# Fitting an antibody Fv to a DUF488 family protein

This site on a DUF488 family protein from Actinomycetes mixes acidic side chains with aromatic and aliphatic ones. The chemical problem is to cover the oily surfaces without stranding charges or backbone groups away from water.

All structures and binding changes here are computed from modelled interfaces, not measured.

Target sequence: MGAVIKRVYDEASEADGFRVLVDRLWPRGVSRDRAAIDLWLKDVAPSPDLRIRWHVGSEGWDDFVEDYRGELASNPAVDELRMLHVEHPLLTLVYASRDTERNHAVILQEFLDRSEGAPRTVADDNSESSVDQQA

Starting Fv: VH: QVQLVQSGAEVKKPGSSVKVSCKASGYTFTVYSISWVRQAPGQGLEYLGYILAYNGITNYNDKFKGRVTITADKSTSTAYMELSSLRSEDTAVYYCARSVGATIRISLDVWGQGTMVTVSS VL: DVVMTQSPLSLPVTLGQPASISCRSSQSVLGYFFPSYVYWFQQRPGQSPRRLIYKNPFRSSGVPDRFSGSGSGTDFTLKISRVEAEDVGVYYCMQGLQSPPTFGQGTKLEIK

Co-folded model of the target and the binder:
Amino acid sequence: MGAVIKRVYDEASEADGFRVLVDRLWPRGVSRDRAAIDLWLKDVAPSPDLRIRWHVGSEGWDDFVEDYRGELASNPAVDELRMLHVEHPLLTLVYASRDTERNHAVILQEFLDRSEGAPRTVADDNSESSVDQQA
Amino acid sequence: QVQLVQSGAEVKKPGSSVKVSCKASGYTFTVYSISWVRQAPGQGLEYLGYILAYNGITNYNDKFKGRVTITADKSTSTAYMELSSLRSEDTAVYYCARSVGATIRISLDVWGQGTMVTVSS
Amino acid sequence: DVVMTQSPLSLPVTLGQPASISCRSSQSVLGYFFPSYVYWFQQRPGQSPRRLIYKNPFRSSGVPDRFSGSGSGTDFTLKISRVEAEDVGVYYCMQGLQSPPTFGQGTKLEIK
Repeated sequence: MGAVIKRVYDEASEADGFRVLVDRLWPRGVSRDRAAIDLWLKDVAPSPDLRIRWHVGSEGWDDFVEDYRGELASNPAVDELRMLHVEHPLLTLVYASRDTERNHAVILQEFLDRSEGAPRTVADDNSESSVDQQA
Repeated sequence: QVQLVQSGAEVKKPGSSVKVSCKASGYTFTVYSISWVRQAPGQGLEYLGYILAYNGITNYNDKFKGRVTITADKSTSTAYMELSSLRSEDTAVYYCARSVGATIRISLDVWGQGTMVTVSS
Repeated sequence: DVVMTQSPLSLPVTLGQPASISCRSSQSVLGYFFPSYVYWFQQRPGQSPRRLIYKNPFRSSGVPDRFSGSGSGTDFTLKISRVEAEDVGVYYCMQGLQSPPTFGQGTKLEIK
């Protein structure tokens, strides 16, 4: 069962299950009590340098995907997130980005899916590598 | 519509067993736990245990360990609670209730209608 | 086991007046980072329990906004801003963090 993603600014739902904030910085304008975040796992977010390069547009989407996947491959916080997913079959990765299609949570969700022990199709692999930055 | 529908009332003799069913509909059965809670006449709520249908992991209130068995059938989206060695103190309404997918975080968001179990000679 | 202690156990209220029910846990029910795993249920006469509040203070879907949860640490409160005739019943708090989940004794709300 795969993790899902949701913007922190969308209304929290109990159906979201275990809610993990995967941003390095706490989202502006959101109180802790109202966000209903069960865990803030900031160490799984892109490194500050990588985030800045993406934010200022000096790095395209495909390069960002590859660089972030590289960070995740050796990140102990990913192991923690996998253990949480075993304990909590309904797991929602919460993020602040306005772009719901091109953000780090999408990449993280797909990274977790690839490693759940089920083989992924070639089409899933190719679709992410061919997407250009659009924002 | 999320719904939990339980089997009908039971009258049992002391020393016997009862098995109550709880059929779930309107949601993905395997991603929620099913808990069992009972209420003796005029009394409060007492937690028995849960099952997570995904992997069959159970957890029982130690008070009932050894007498309660909770199972689930994924193909029919049905959970079962069996209580053995019945005594008159086991007379109660037995409820099933679901919780969002955590094995250690119980929320009981939707409840069945309850099943009256009467234990008398 | 975490003990949940409610007060009062009997609560006669005049229609249209506010009501307040207290629940105290014997130890913290705060999760790893945030929410208190405290829940409130209403049981109308002859009915199954209905959840009002989850992970205090979040209101469950379909619950009127006259019901609100508050509190932190070990002290939690359910408030009804204006009691209606349909609010008659028994109210339970529960902690859902530690196994086994445990309920308060119940508070019977009656109209005087």

Numbering runs sequentially along each chain, rather than by an antibody scheme. Each mutant is built from and compared with the working design, the best so far.

## Heavy-chain G101→I

Problem: Does heavy-chain G101→I compromise predicted binding relative to the starting design?

Solution: Yes, it does. This CDR-H3 glycine grazes target E87, H88, P89 and L90, while the isoleucine mutant cannot be placed reliably. A branched side chain may crowd the loop or restrict its backbone. Glycine stays.

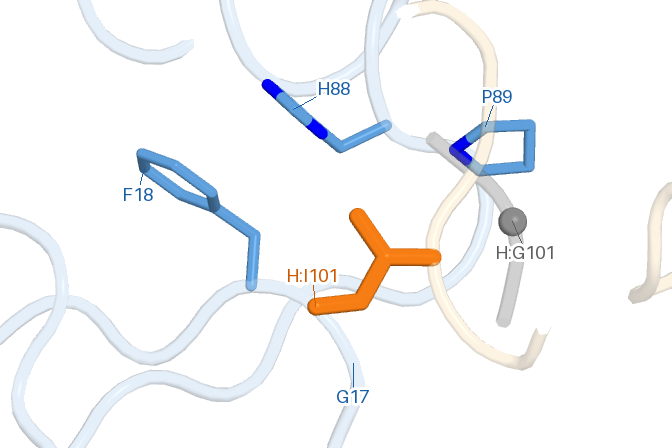
Heavy-chain G101→I is overlaid on the earlier pose, with the old residue gray, the new orange, and target G17, F18, H88 and P89 blue. Dashes in these pictures mark polar contacts in a single prediction; the text follows the consensus of the predictions, so the two can differ.

## Heavy-chain Y54→L

Problem: Sort heavy-chain Y54→L into one of three bins: predicted stronger binder, weaker binder, or no change.

Solution: Stronger binder, by prediction. The CDR-H2 tyrosine only brushes target M1, whereas leucine rests against target P89. A compact aliphatic group probably suits proline's nonpolar ring. Leucine joins the working design.

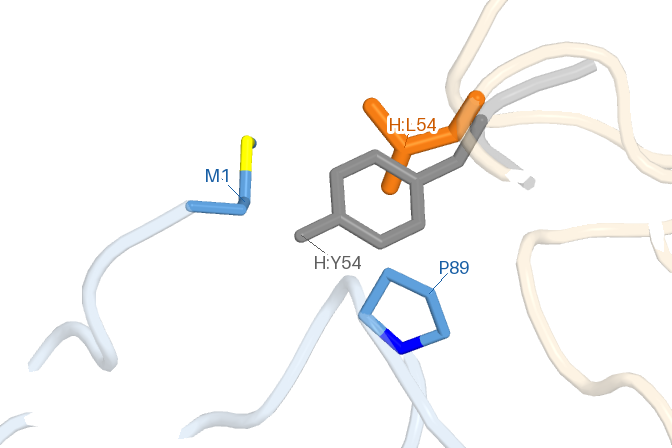
Heavy-chain Y54→L is shown with target M1 and P89.

## Heavy-chain I104→T / light-chain P35→L

Problem: By your best estimate, does heavy-chain I104→T / light-chain P35→L strengthen, weaken or preserve binding?

Solution: It strengthens binding, by this computed estimate. In CDR-H3, isoleucine skims target E87 and H88, while threonine hydrogen-bonds to E87. In CDR-L1, leucine extends proline's contact with target D38 to A36 and I37. Either polar pairing or broader packing could explain the gain. Both substitutions carry forward.

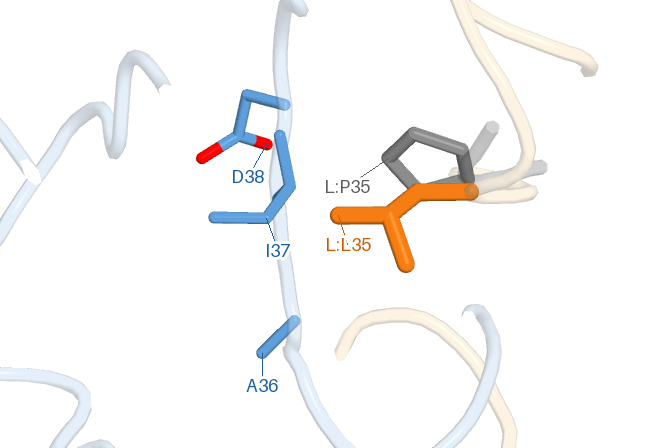
Light-chain P35→L is shown with target A36, I37 and D38.

## Light-chain F34→R / Y54→V

Problem: Would you expect light-chain F34→R / Y54→V to help this binder engage the target?

Solution: No, it is expected to hinder engagement severely. The CDR-L1 phenylalanine lies against target R32, and the framework tyrosine against target E14. The mutant has no dependable pose. Arginine may repel R32 and valine may fall short of E14, but their effects cannot be separated. Neither is kept.

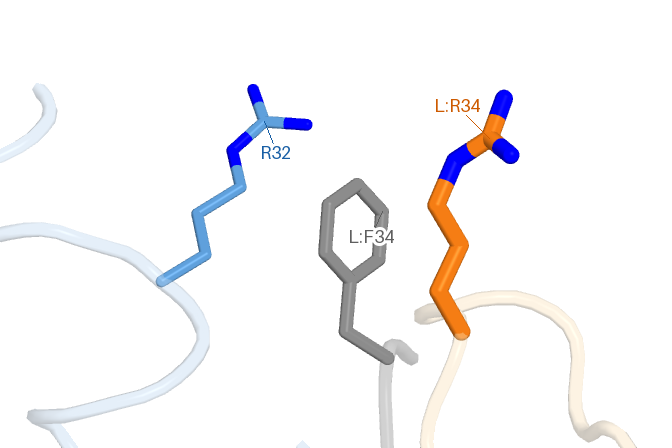
Light-chain F34→R is overlaid on the earlier pose beside target R32.

## Light-chain Y54→K / F58→I

Problem: Evaluate light-chain Y54→K / F58→I: predicted better binder, worse binder, or equivalent?

Solution: A far worse binder in the model. The tyrosine contacts target E14 and the CDR-L2 phenylalanine target A36, but no convincing pose emerges after substitution. Although lysine could in principle pair with glutamate, losing one or both flat rings may matter more. Both aromatics stay.

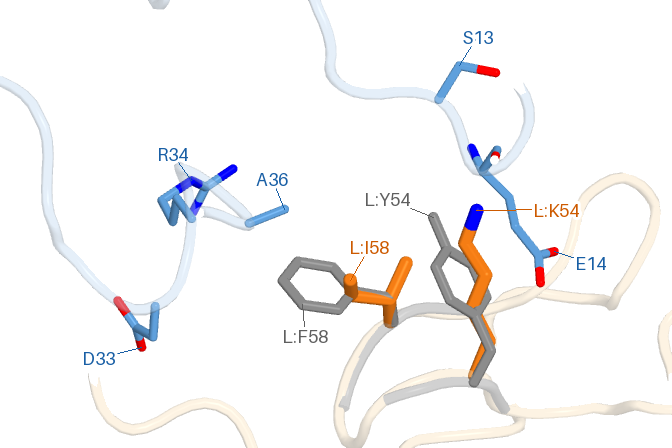
Light-chain Y54→K / F58→I is overlaid on the earlier pose with target S13, E14, D33, R34 and A36.

## Heavy-chain V31→D / light-chain L35→Q

Problem: Does heavy-chain V31→D / light-chain L35→Q compromise predicted binding relative to the working design?

Solution: Yes, greatly. The CDR-H1 valine nestles against target M1, P89 and L90, and the leucine covers target A36, I37 and D38. The mutant's placement is uncertain. Both substitutions bring polar groups to packing positions, where shedding water is probably costly. Both are dropped.

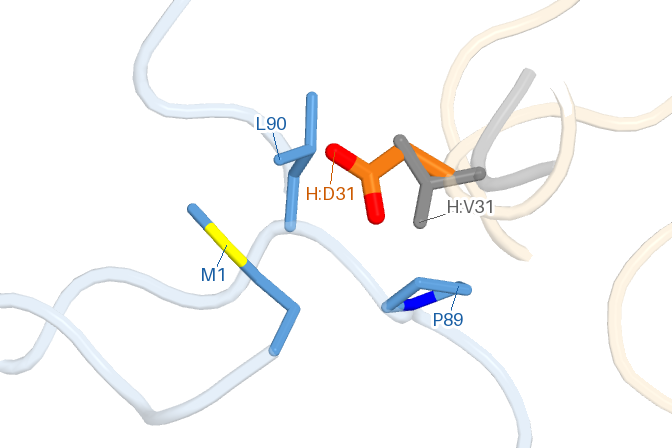
Heavy-chain V31→D is shown with target M1, P89 and L90.

## Light-chain F33→M / Y54→G

Problem: Which bin fits light-chain F33→M / Y54→G: predicted stronger binder, weaker binder, or no change?

Solution: Weaker binder, as modelled. In CDR-L1, methionine keeps phenylalanine's contacts with target W26, I37 and W40 and adds L39. Glycine gives up tyrosine's contact with target E14, and heavy-chain T103 loses its backbone hydrogen bond to target E87. These losses may outweigh the added packing, though neither substitution is isolated. Neither is retained.

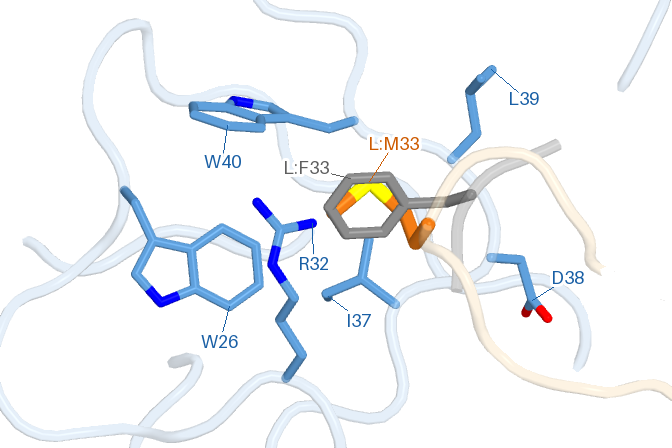
Light-chain F33→M is shown with target W26, R32, I37, D38, L39 and W40.

## Heavy-chain G101→I / S107→T

Problem: Could you estimate whether heavy-chain G101→I / S107→T strengthens, weakens or preserves binding?

Solution: It weakens binding, by this prediction. Isoleucine trades glycine's faint contacts with target E87, H88 and P89 for one with L90. Threonine, like serine, only brushes target E14. Heavy-chain V31 and L54 lose target P89, and heavy-chain T103 loses its backbone bond to target E87. Since G101→I also fares worse alone, it plausibly disturbs CDR-H3 here. The working design stands.

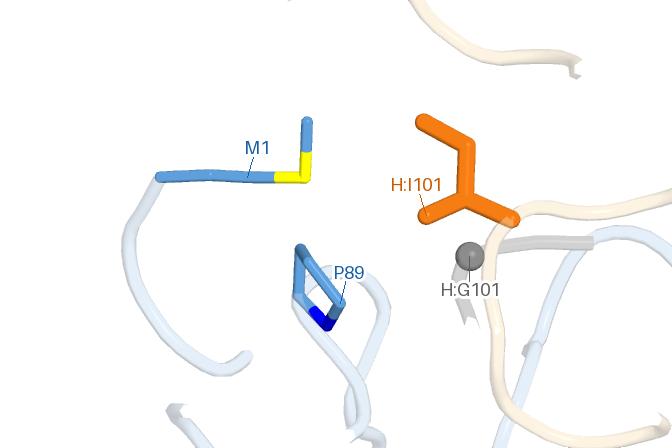
Heavy-chain G101→I is shown with target M1 and P89.

## Light-chain Y37→R

Problem: Would you expect light-chain Y37→R to help the Fv engage the target?

Solution: No, predicted engagement falls sharply. This CDR-L1 tyrosine hydrogen-bonds to target D38, while arginine yields no trustworthy pose. Opposite charge apparently cannot replace a hydroxyl positioned by a rigid ring. Tyrosine stays.

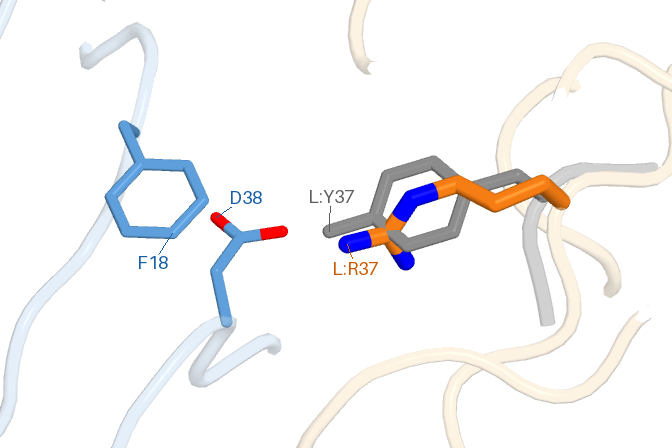
Light-chain Y37→R is overlaid on the earlier pose with target F18 and D38.

## Heavy-chain R105→I / light-chain F34→Y

Problem: Evaluate heavy-chain R105→I / light-chain F34→Y: is predicted binding better, worse, or equivalent?

Solution: Better, in the model. In CDR-H3, isoleucine keeps arginine's contact with target H88 and adds F18, a natural partner for a hydrophobic side chain. Where phenylalanine meets only target R32, tyrosine also lies against I37 and hydrogen-bonds to the backbone of R32, A36 and I37.

Elsewhere, heavy-chain T103 gains a hydrogen bond to the target E87 backbone, and light-chain F33 reaches target L39. The credit belongs to the pair, and both carry forward.

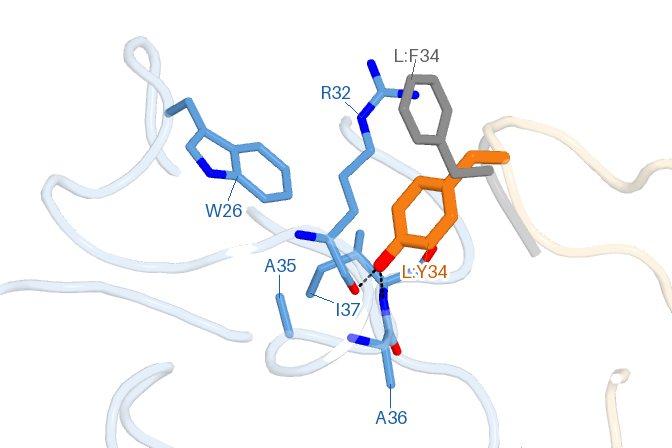
Light-chain F34→Y is shown with target W26, R32, A35, A36 and I37.

## Light-chain F33→D

Problem: Does light-chain F33→D compromise predicted binding?

Solution: Yes, severely. Phenylalanine sits among target W26, R32, I37, L39 and W40, whereas the aspartate mutant has no reliable placement. A small carboxylate probably suits this mostly hydrophobic patch poorly, despite the nearby arginine. Phenylalanine stays.

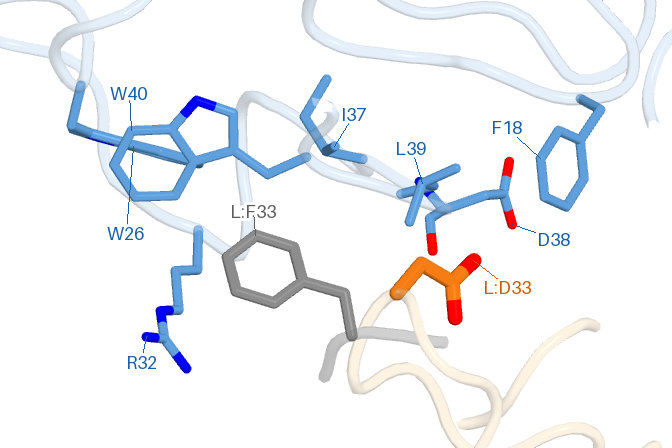
Light-chain F33→D is overlaid on the earlier pose with target F18, W26, R32, I37, D38, L39 and W40.

## Heavy-chain I105→V / light-chain Y54→F

Problem: Sort heavy-chain I105→V / light-chain Y54→F by predicted binding: stronger, weaker, or no change.

Solution: Weaker, as computed. The shorter valine loses target F18 and only grazes H88. Phenylalanine preserves tyrosine's contact with target E14. Meanwhile, light-chain F33 loses target L39, and light-chain Y34 its bonds to the target R32 and A36 backbone. Valine's reduced reach may be responsible, but the missing hydroxyl could contribute. Neither is kept.

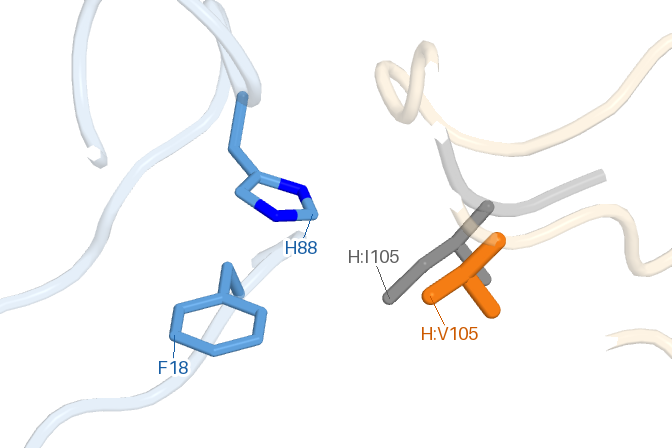
Heavy-chain I105→V is shown with target F18 and H88.

## Light-chain K55→Y

Problem: What is your best estimate: does light-chain K55→Y strengthen, weaken or preserve binding?

Solution: It greatly weakens predicted binding. The CDR-L2 lysine forms a salt bridge with target D38. With tyrosine, the Fv adopts a different pose, setting the ring against target R69 and G70. The charge pair likely helps fix the original orientation. Lysine stays.

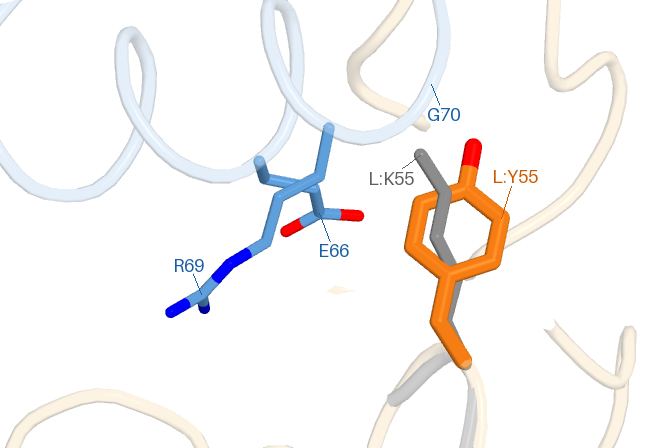
Light-chain K55→Y is shown with target E66, R69 and G70, the earlier binder overlaid on the new pose.

## Light-chain L35→N

Problem: Would you expect light-chain L35→N to help engagement?

Solution: No, it is predicted to hinder it. Asparagine replaces leucine's packing over target A36, I37 and D38 with hydrogen bonds to D38 and the I37 backbone. Light-chain F58 gains target R34, but light-chain F33 loses target L39, and light-chain Y34 loses its bonds to the target R32 and A36 backbone. The new bonds apparently do not repay these losses. Leucine stays.

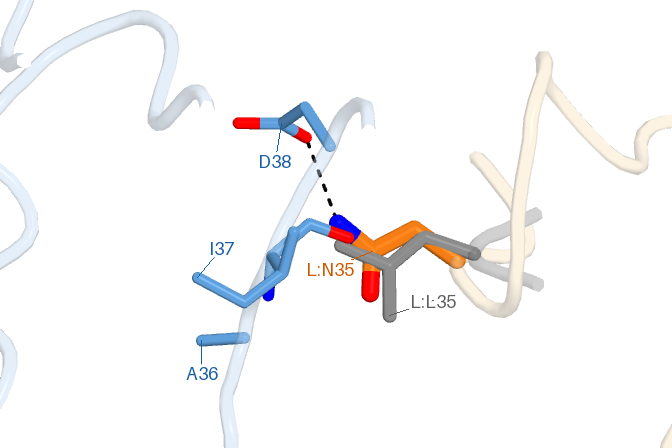
Light-chain L35→N is shown with target A36, I37 and D38.

## Light-chain Y37→K

Problem: Evaluate light-chain Y37→K: predicted better binder, worse binder, or equivalent?

Solution: Far worse, by prediction. Lysine replaces tyrosine's hydrogen bond to target D38 with a salt bridge, but the pose shifts. Heavy-chain V100 moves from target E14 to G17, and heavy-chain T103 loses its bonds to target E87. Heavy-chain L52 gains target E87, and heavy-chain N55 bonds to the target V86 backbone. As with arginine, geometry seems to outweigh charge. Tyrosine stays.

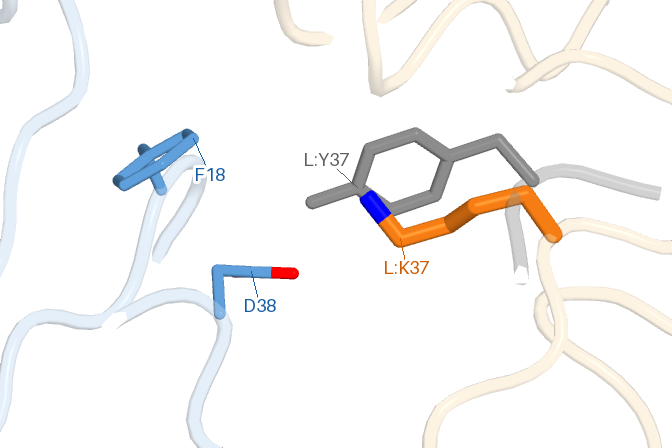
Light-chain Y37→K is shown with target F18 and D38.

## Light-chain F33→L

Problem: Does light-chain F33→L compromise predicted binding relative to the working design?

Solution: Yes, by a wide margin. Leucine retains target W26, I37 and W40 but loses R32 and L39. Light-chain Y32 loses target F18, and light-chain Y34 its bonds to the target R32 and A36 backbone. Hydrophobicity alone seems insufficient, perhaps because the ring also helps seat its neighbours. Phenylalanine stays.

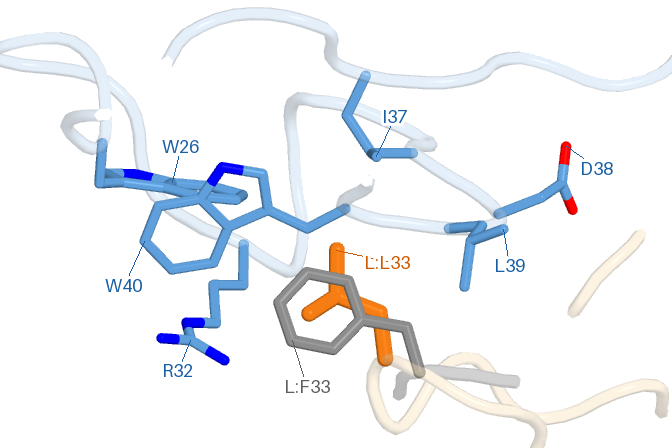
Light-chain F33→L is shown with target W26, R32, I37, D38, L39 and W40.

## The resulting design

The best design combines heavy-chain Y54→L / I104→T / R105→I with light-chain F34→Y / P35→L. It is predicted to bind far better than the start, with moderate confidence in the modelled interface.

Its sequence: VH: QVQLVQSGAEVKKPGSSVKVSCKASGYTFTVYSISWVRQAPGQGLEYLGYILALNGITNYNDKFKGRVTITADKSTSTAYMELSSLRSEDTAVYYCARSVGATTIISLDVWGQGTMVTVSS VL: DVVMTQSPLSLPVTLGQPASISCRSSQSVLGYFYLSYVYWFQQRPGQSPRRLIYKNPFRSSGVPDRFSGSGSGTDFTLKISRVEAEDVGVYYCMQGLQSPPTFGQGTKLEIK

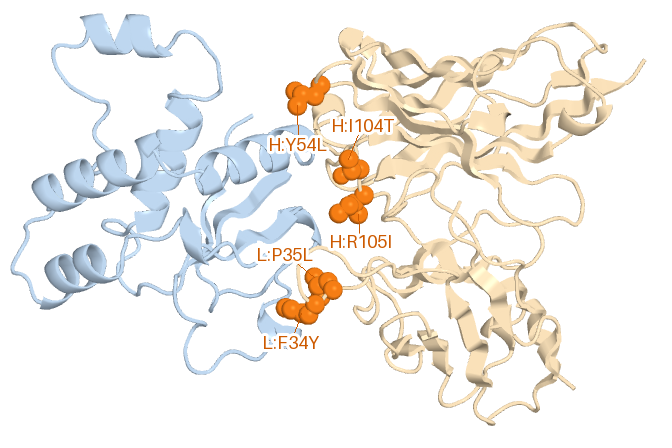
The whole complex shows the target in pale blue, the binder in pale orange, and side chains that differ from the start as orange spheres.

## What this target wants

On the light chain, the predictions favor phenylalanine at 33 for the hydrophobic patch around target W26 and W40, and leucine at 35 for packing beside it. Target D38 is best served by light-chain Y37 as a hydrogen-bond partner and light-chain K55 as a countercharge. Light-chain Y34 along the target backbone and light-chain Y54 against target E14 are also favored, though only through paired substitutions.

On the heavy chain, the predictions favor leucine at 54 against target P89 and glycine at 101. Paired substitutions also point to nonpolar valine at 31 near target M1 and L90, threonine at 104 beside target E87, and isoleucine at 105 reaching target F18.

The predictions argue against bulk at heavy-chain 101, polar replacements at light-chain 33 and 35, and flexible cations at light-chain 37. They also discourage adding a hydrogen bond or salt bridge at the expense of the surrounding fit.